Scientist: This site on cat beta-lactoglobulin-1 is an exposed strand edge, with greasy side chains set among charged ones. How does a small protein satisfy backbone, grease and charge together?

The target: ATVPLTMDGLDLQKVAGMWHSMAMAASDISLLDSETAPLRVYVQELRPTPRDNLEIILRKWEDNRCVEKKVLAEKTECAAKFNINYLDENELIVLDTDYENYLFFCLENADAPDQNLVCQCLTRTLKADNEVMEKFDRALQTLPVHVRLFFDPTQVAEQCRI

The starting 66-residue minibinder: MEFRVEEVNKGGKDVLAIEIYDDDDDEPVLKAEFINKNDIYFFINTDDPDLIQELFKKAREYLEKQ

Predicted structure:
């Protein structure tokens, strides 16, 4: 199985704050092709903790509404990798970030990594940026992702139902 | 509501696209592009959940025919 490349030198405190899920990629269409698909989640905020863990505020469409969920990603020996227990045991891997505009991450299932890989492009603003999207595509080139969703959030009323 | 299936040339490659148009629009509100045999790019410019589900349904149907 191909392992996502990790970002060298991640400064976790600098990823804090508001983010928007502007693109998603997956190893299979079934991971993203329903509004209720478990990994169709939209990141709202990243909150580094004093112990260097990462609290993630996300929104998901459940029960005909956008539900806020809070999950904890626990640090590992690699600064760019976190263990997260969301639905299953998964590893969150930060691929790249410039802290002020974009952040790319993947979630990979510990038991079936090639079959359950979902990656996202997060941005600080809702402004589409072709250079960021090209960087996202390049970051995914060696990964077994075959489906990509691109959103224009200025055209949608509720971001988590897309 | 109009569904179109077109073959377009992108960078020297023929790319199949499924496009969904609102009745009077000249630009699609939803699009799926099939890059090579295995890669799909979805462009989602509407919040209509029924249309979005229809796009995914048509894309799955196309993949099953391959």
């Amino acid at each position: 199985a191909t392992v996502p490349l990790t970002m060298d030198g991640l400064d976790l405190q600098k990823v804090a704050g508001m983010w928007h899920s502007m693109a998603m990629a997956a190893s299979d269409i079934s991971l993203l092709d329903s509004e209720t698909a478990p990994l169709r989640v939209y990141v709202q905020e990243l909150r580094p903790t004093p112990r260097d863990n990462l609290e993630i505020i996300l929104r998901k469409w459940e029960d005909n509404r956008c539900v806020e969920k809070k999950v904890l990603a626990e640090k590992t020996e690699c600064a760019a990798k976190f263990n997260i227990n969301y639905l299953d045991e998964n590893e969150l891997i930060v691929l790249d970030t410039d802290y002020e505009n974009y952040l790319f991450f993947c979630l990979e299932n510990a038991d079936a990594p090639d079959q359950n890989l979902v990656c996202q492009c997060l941005t600080r603003t809702l402004k589409a940026d072709n250079e960021v999207m090209e960087k996202f595509d390049r970051a995914l080139q060696t990964l077994p992702v075959h489906v990509r969703l691109f959103f224009d959030p200025t055209q949608v009323a509720e971001q988590c139902r897309i | 509501m109009e569904f179109r299936v077109e073959e377009v040339n992108k960078g020297g490659k023929d790319v199949l696209a499924i496009e969904i148009y609102d009745d009077d629009d000249d630009e699609p509100v939803l699009k799926a592009e099939f890059i090579n045999k295995n890669d799909i790019y979805f462009f989602i410019n509407t919040d209509d959940p029924d249309l979005i589900q229809e796009l995914f349904k048509k894309a799955r149907e196309y993949l099953e025919k391959q």

Colleague: Every structure and binding effect here is computed, not measured. The binder's fourth strand pairs with the target's H146 to D152 strand, while its helix lies against target I29, D33 and I162. The parent is always the best design so far.

Scientist: Could the strand edits D39E and I40G tighten the predicted hold?

Colleague: No, the predicted hold is far looser, with no reliable pose. Binder D39 hydrogen-bonds to target H146, and I40 pairs with the backbone of target H146 and R148. Flexible glycine may undermine that pairing.

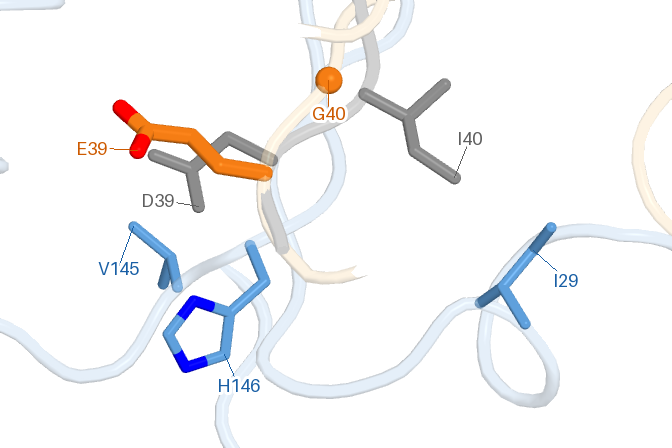
I40G and D39E overlaid on the parent's pose near target I29 and H146, with old side chains gray, new ones orange and target residues blue. Each close-up shows one of several predicted models, with close polar atoms joined by dashes; the discussion ignores those that don't recur across predictions.

Scientist: Does modelled binding survive I40V and F42I intact?

Colleague: Yes, and the prediction improves, making this the parent. Both keep their backbone pairing. V40 gains target V147; I42 keeps target L149 but gives up I29, which binder F56 picks up. Smaller, beta-branched side chains may fit this strand better.

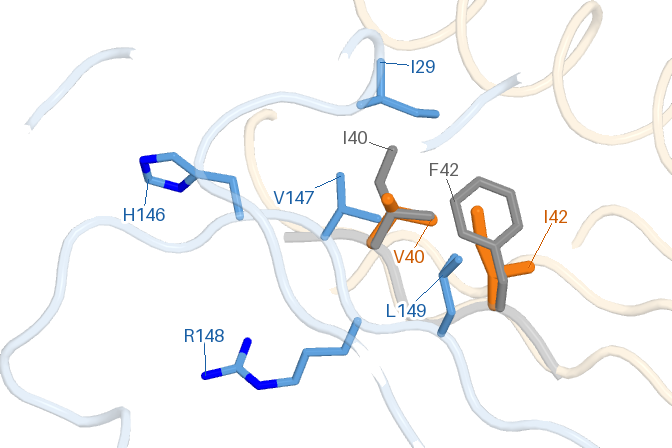
F42I and I40V near target I29, V147 and L149.

Scientist: Would I regret ordering N38L, V40H, D47H and A59M?

Colleague: Probably; predicted binding is far worse, and no convincing pose emerges. Loop residues N38 and D47 and helix residue A59 only graze the target, so I suspect polar, bulkier histidine replacing V40 against target V147.

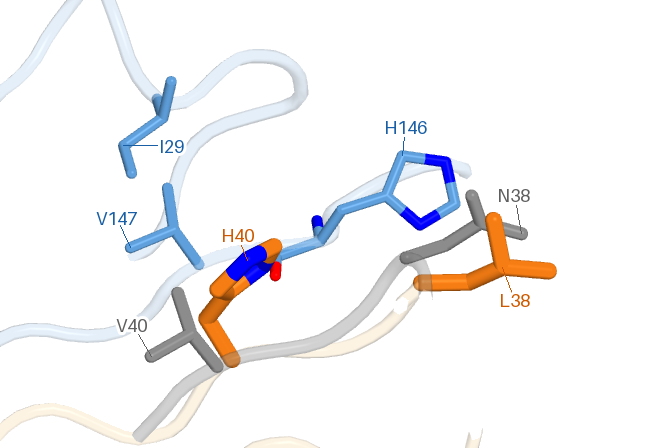
V40H and N38L near target I29, H146 and V147.

Scientist: Evaluate V40I and I42V, with I52F and R60Q in the helix.

Colleague: A far worse predicted binder, with no dependable placement. The edits disturb packing on target V147, L149 and I162, and remove a salt bridge to target D33. The starting design tolerates I40, but no culprit is isolated.

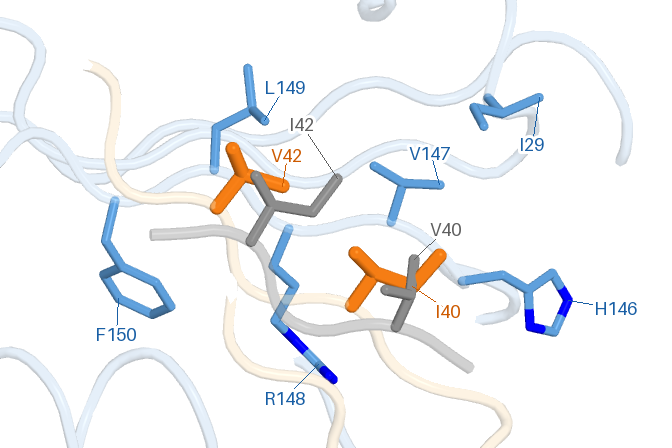
I42V and V40I near target V147 and L149.

Scientist: What happens with Y41R, plus Q53R, A59V and R60K in the helix?

Colleague: Predicted binding improves, so this becomes the parent. R41 turns tyrosine's hydrogen bond to target D137 into a salt bridge, despite the positive target R148 nearby. R53 newly pairs with target E35, V59 packs against target I29, and K60 keeps the D33 bridge. Matching the target's acids plausibly helps.

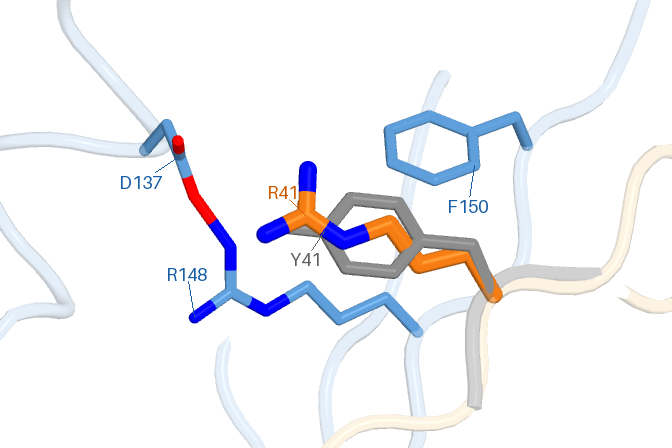
Y41R near target D137, R148 and F150.

Scientist: Could F3Y, D47S and I52Q give a tighter modelled hold?

Colleague: No, the predicted hold stays similar. Position 3, in the first strand, makes no steady contact. S47 removes a negative charge near target E158. Q52 trades packing on target I162 for hydrogen bonds to target E35 and R40, but binder R53 loses its bridge. These may cancel.

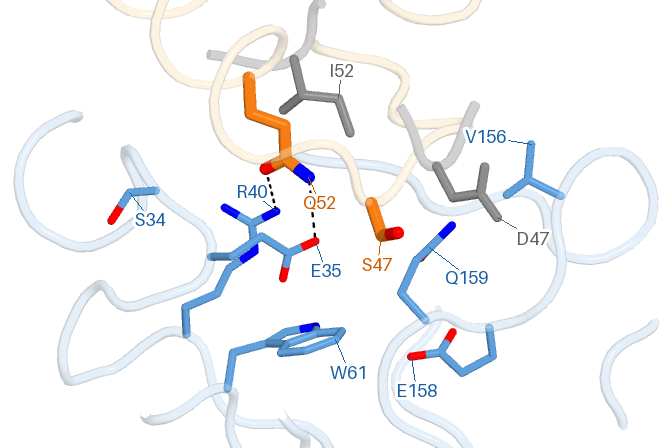
D47S and I52Q near target E35, R40 and E158.

Scientist: Does modelled binding survive N38I and I52F?

Colleague: No, it is predicted to weaken. I38 loses most of asparagine's contact with target H146. F52 keeps target I162 and adds D33, S34 and R40, polar neighbours that may suit a greasy ring poorly.

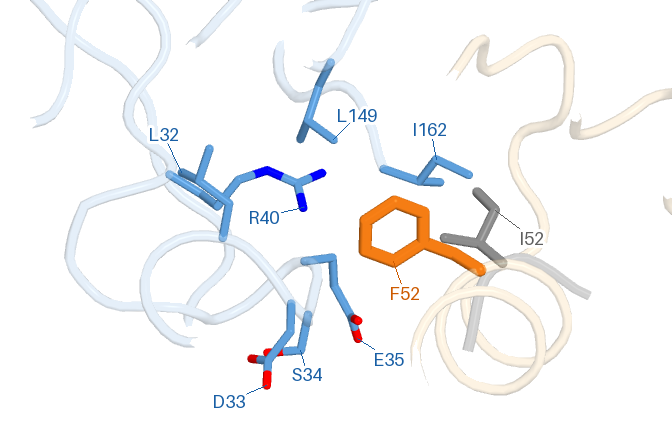
I52F near target D33, S34, R40 and I162.

Scientist: Are N38T, R41Q, I42Q and N45R edits I'd regret?

Colleague: Probably; the prediction is far worse, with no trustworthy pose. The loop edits alter contacts with target H146 and D152. Likelier causes are losing the charge facing target D137 and putting an amide against greasy target L149.

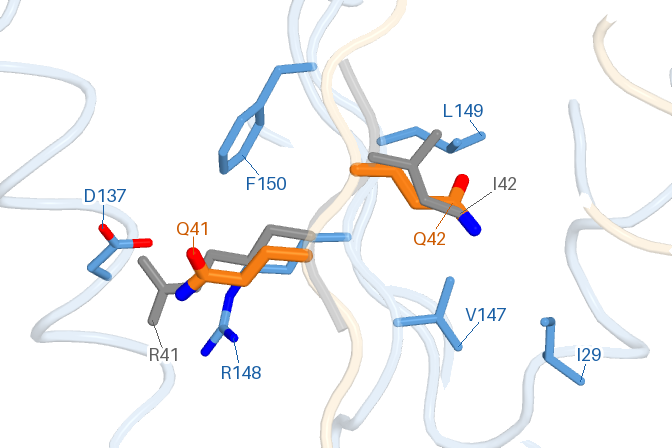
I42Q and R41Q near target D137 and L149.

Scientist: R41D, D47Q and F56M: better, worse or equivalent?

Colleague: Equivalent in the prediction, so the parent stays. D41 swaps salt-bridge partners, from target D137 to R148, which may explain why reversing the charge is tolerated. Q47 removes the repulsion with target E158, while M56 keeps target I29 and D33 but loses L149.

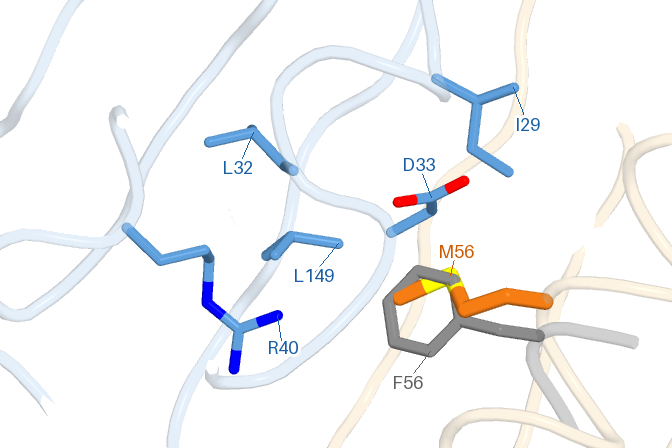
F56M near target I29, D33 and L149.

Scientist: What if we go with N38S, D39T, V40L and I44D?

Colleague: Predicted binding gets far weaker, and the pose is uncertain. The first three sit by target H146. I44 pairs with the target backbone and packs against target F151, where aspartate would probably bury a charge, though it isn't tested alone.

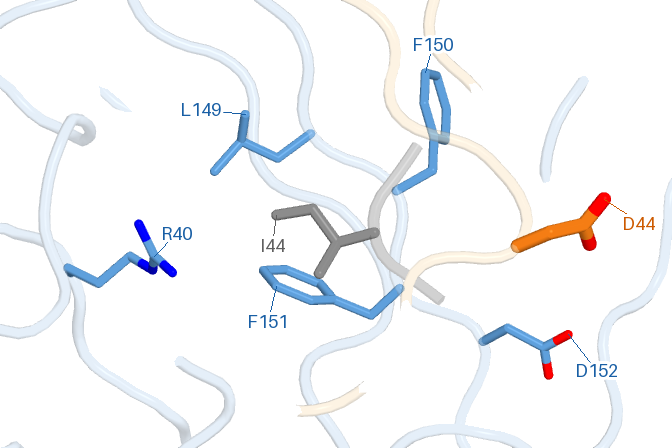
I44D overlaid on the parent's pose near target F150, F151 and D152.

Scientist: Could R41N and I42T tighten the predicted hold?

Colleague: No, it is modelled as far looser, although backbone pairing persists. N41 has no salt bridge, and T42 exchanges packing on target L149 for a hydrogen bond to the target backbone. Pairing alone seems insufficient.

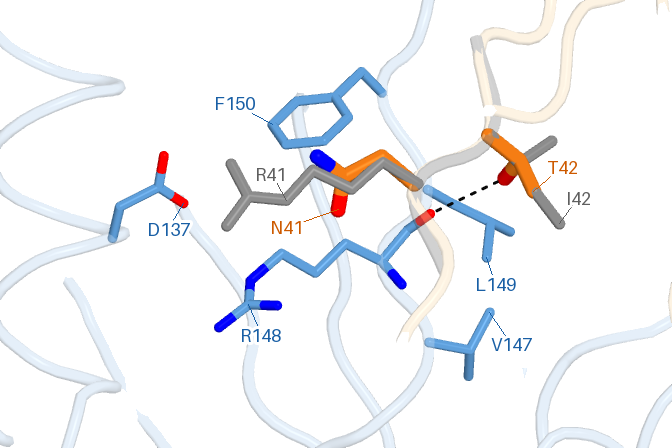
I42T and R41N near target D137, R148 and L149.

Scientist: Does modelled binding survive D24G, D47S and I52Q?

Colleague: Yes, and the prediction improves, giving a new parent. S47 now rests against target E158 without repulsion, and Q52 again bonds to target E35 and R40. That pair is neutral alongside F3Y, and loop position 24 makes no steady contact, so contacts don't explain the difference.

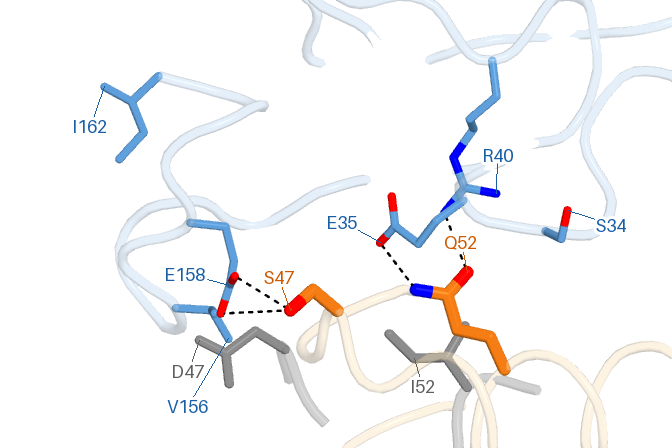
D47S and I52Q near target E35, R40 and E158.

Scientist: Would I regret N38G, F43W and N45A?

Colleague: Not really; predicted binding is about unchanged. G38 mostly lets go of target H146. On the strand, W43 shifts from target F150 to D152, and A45 moves from target Q155 to D152, apparently an even exchange.

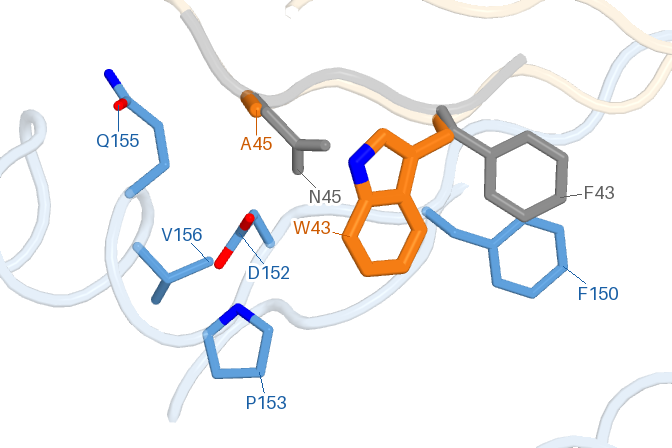
N45A and F43W near target F150, D152 and Q155.

Scientist: How do you rate R41H, F43Y and F56L?

Colleague: A far worse binder, by prediction. Y43 still lies on target F150, but H41 loses the bridge to target D137. In the helix, L56 loses target I29 and L149, keeping only D33. Either loss could matter.

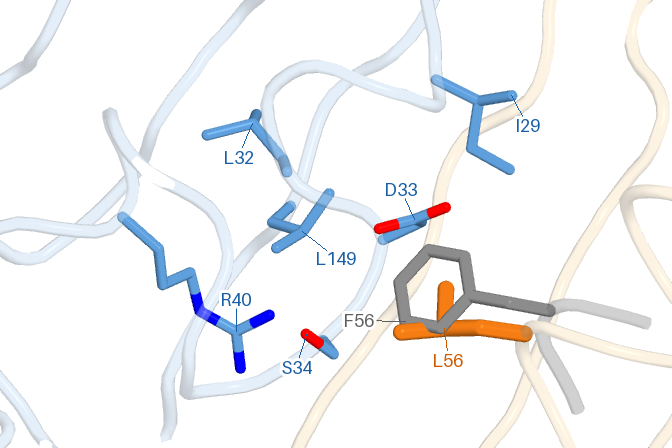
F56L near target I29, D33 and L149.

Scientist: What happens with F43W, N45A, P49N and E54L?

Colleague: Predicted binding improves, and this becomes the parent. W43 stays on target F150, and A45 meets D152. In the helix, N49 gains target E35, while L54 makes no steady contact. Binder R53 takes over E35 from Q52 and adds target S34 and T36. The first two edits are neutral alongside N38G, so the helix edits may contribute.

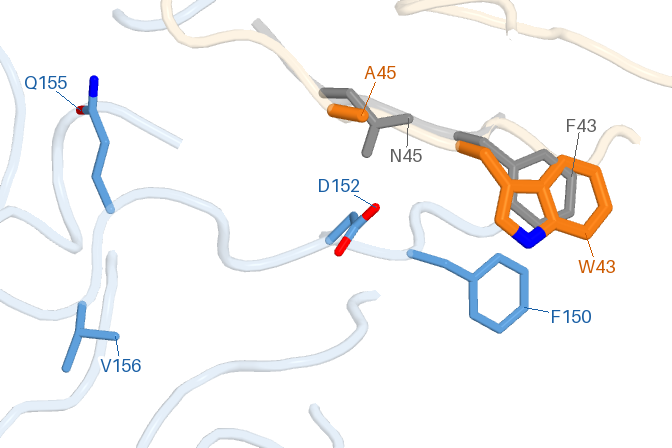
N45A and F43W near target F150, D152 and Q155.

Scientist: Could A45H and R53N give a tighter predicted hold?

Colleague: No, the modelled hold stays similar, and the parent remains. H45 adds a hydrogen bond to target D152. N53 loses arginine's bonds to target E35 and T36, but binder Q52 returns to E35, perhaps compensating.

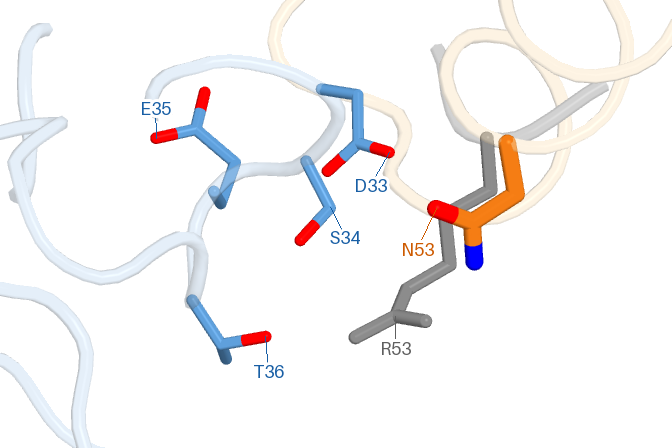
R53N near target S34, E35 and T36.

Scientist: Which design is best overall?

Colleague: The one adding F43W, N45A, P49N and E54L to the earlier gains. It has a confident modelled interface and is predicted to bind far better than the start.

Its sequence: MEFRVEEVNKGGKDVLAIEIYDDGDDEPVLKAEFINKNDVRIWIATSDNDLQRLLFKKVKEYLEKQ

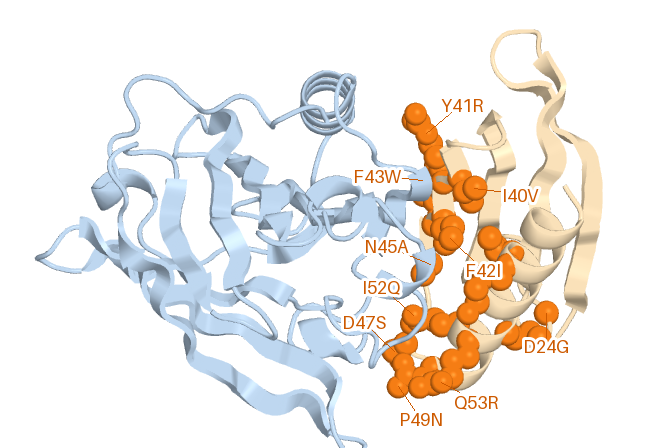
The final complex, with the target pale blue, the binder pale orange and side chains that differ from the start as orange spheres.

Scientist: So what does this target want?

Colleague: The predictions favor a strand paired along target H146 to D152, with beta-branched hydrophobic residues at binder 40, 42 and 44 against target V147, L149 and F151. Binder 41 does well with a salt bridge to target D137 or R148, and 43 with an aromatic ring over target F150.

On the helix, they favor phenylalanine at 56 and valine at 59 against target I29, a positive charge at 60 for target D33, and a polar partner for target E35 at 52 or 53. Neutral serine suits loop position 47.

Avoid glycine or polar side chains at 40, 42 and 44, asparagine, glutamine or histidine at 41, phenylalanine at 52 and leucine at 56. These edits all come in groups, so each warning is an inference.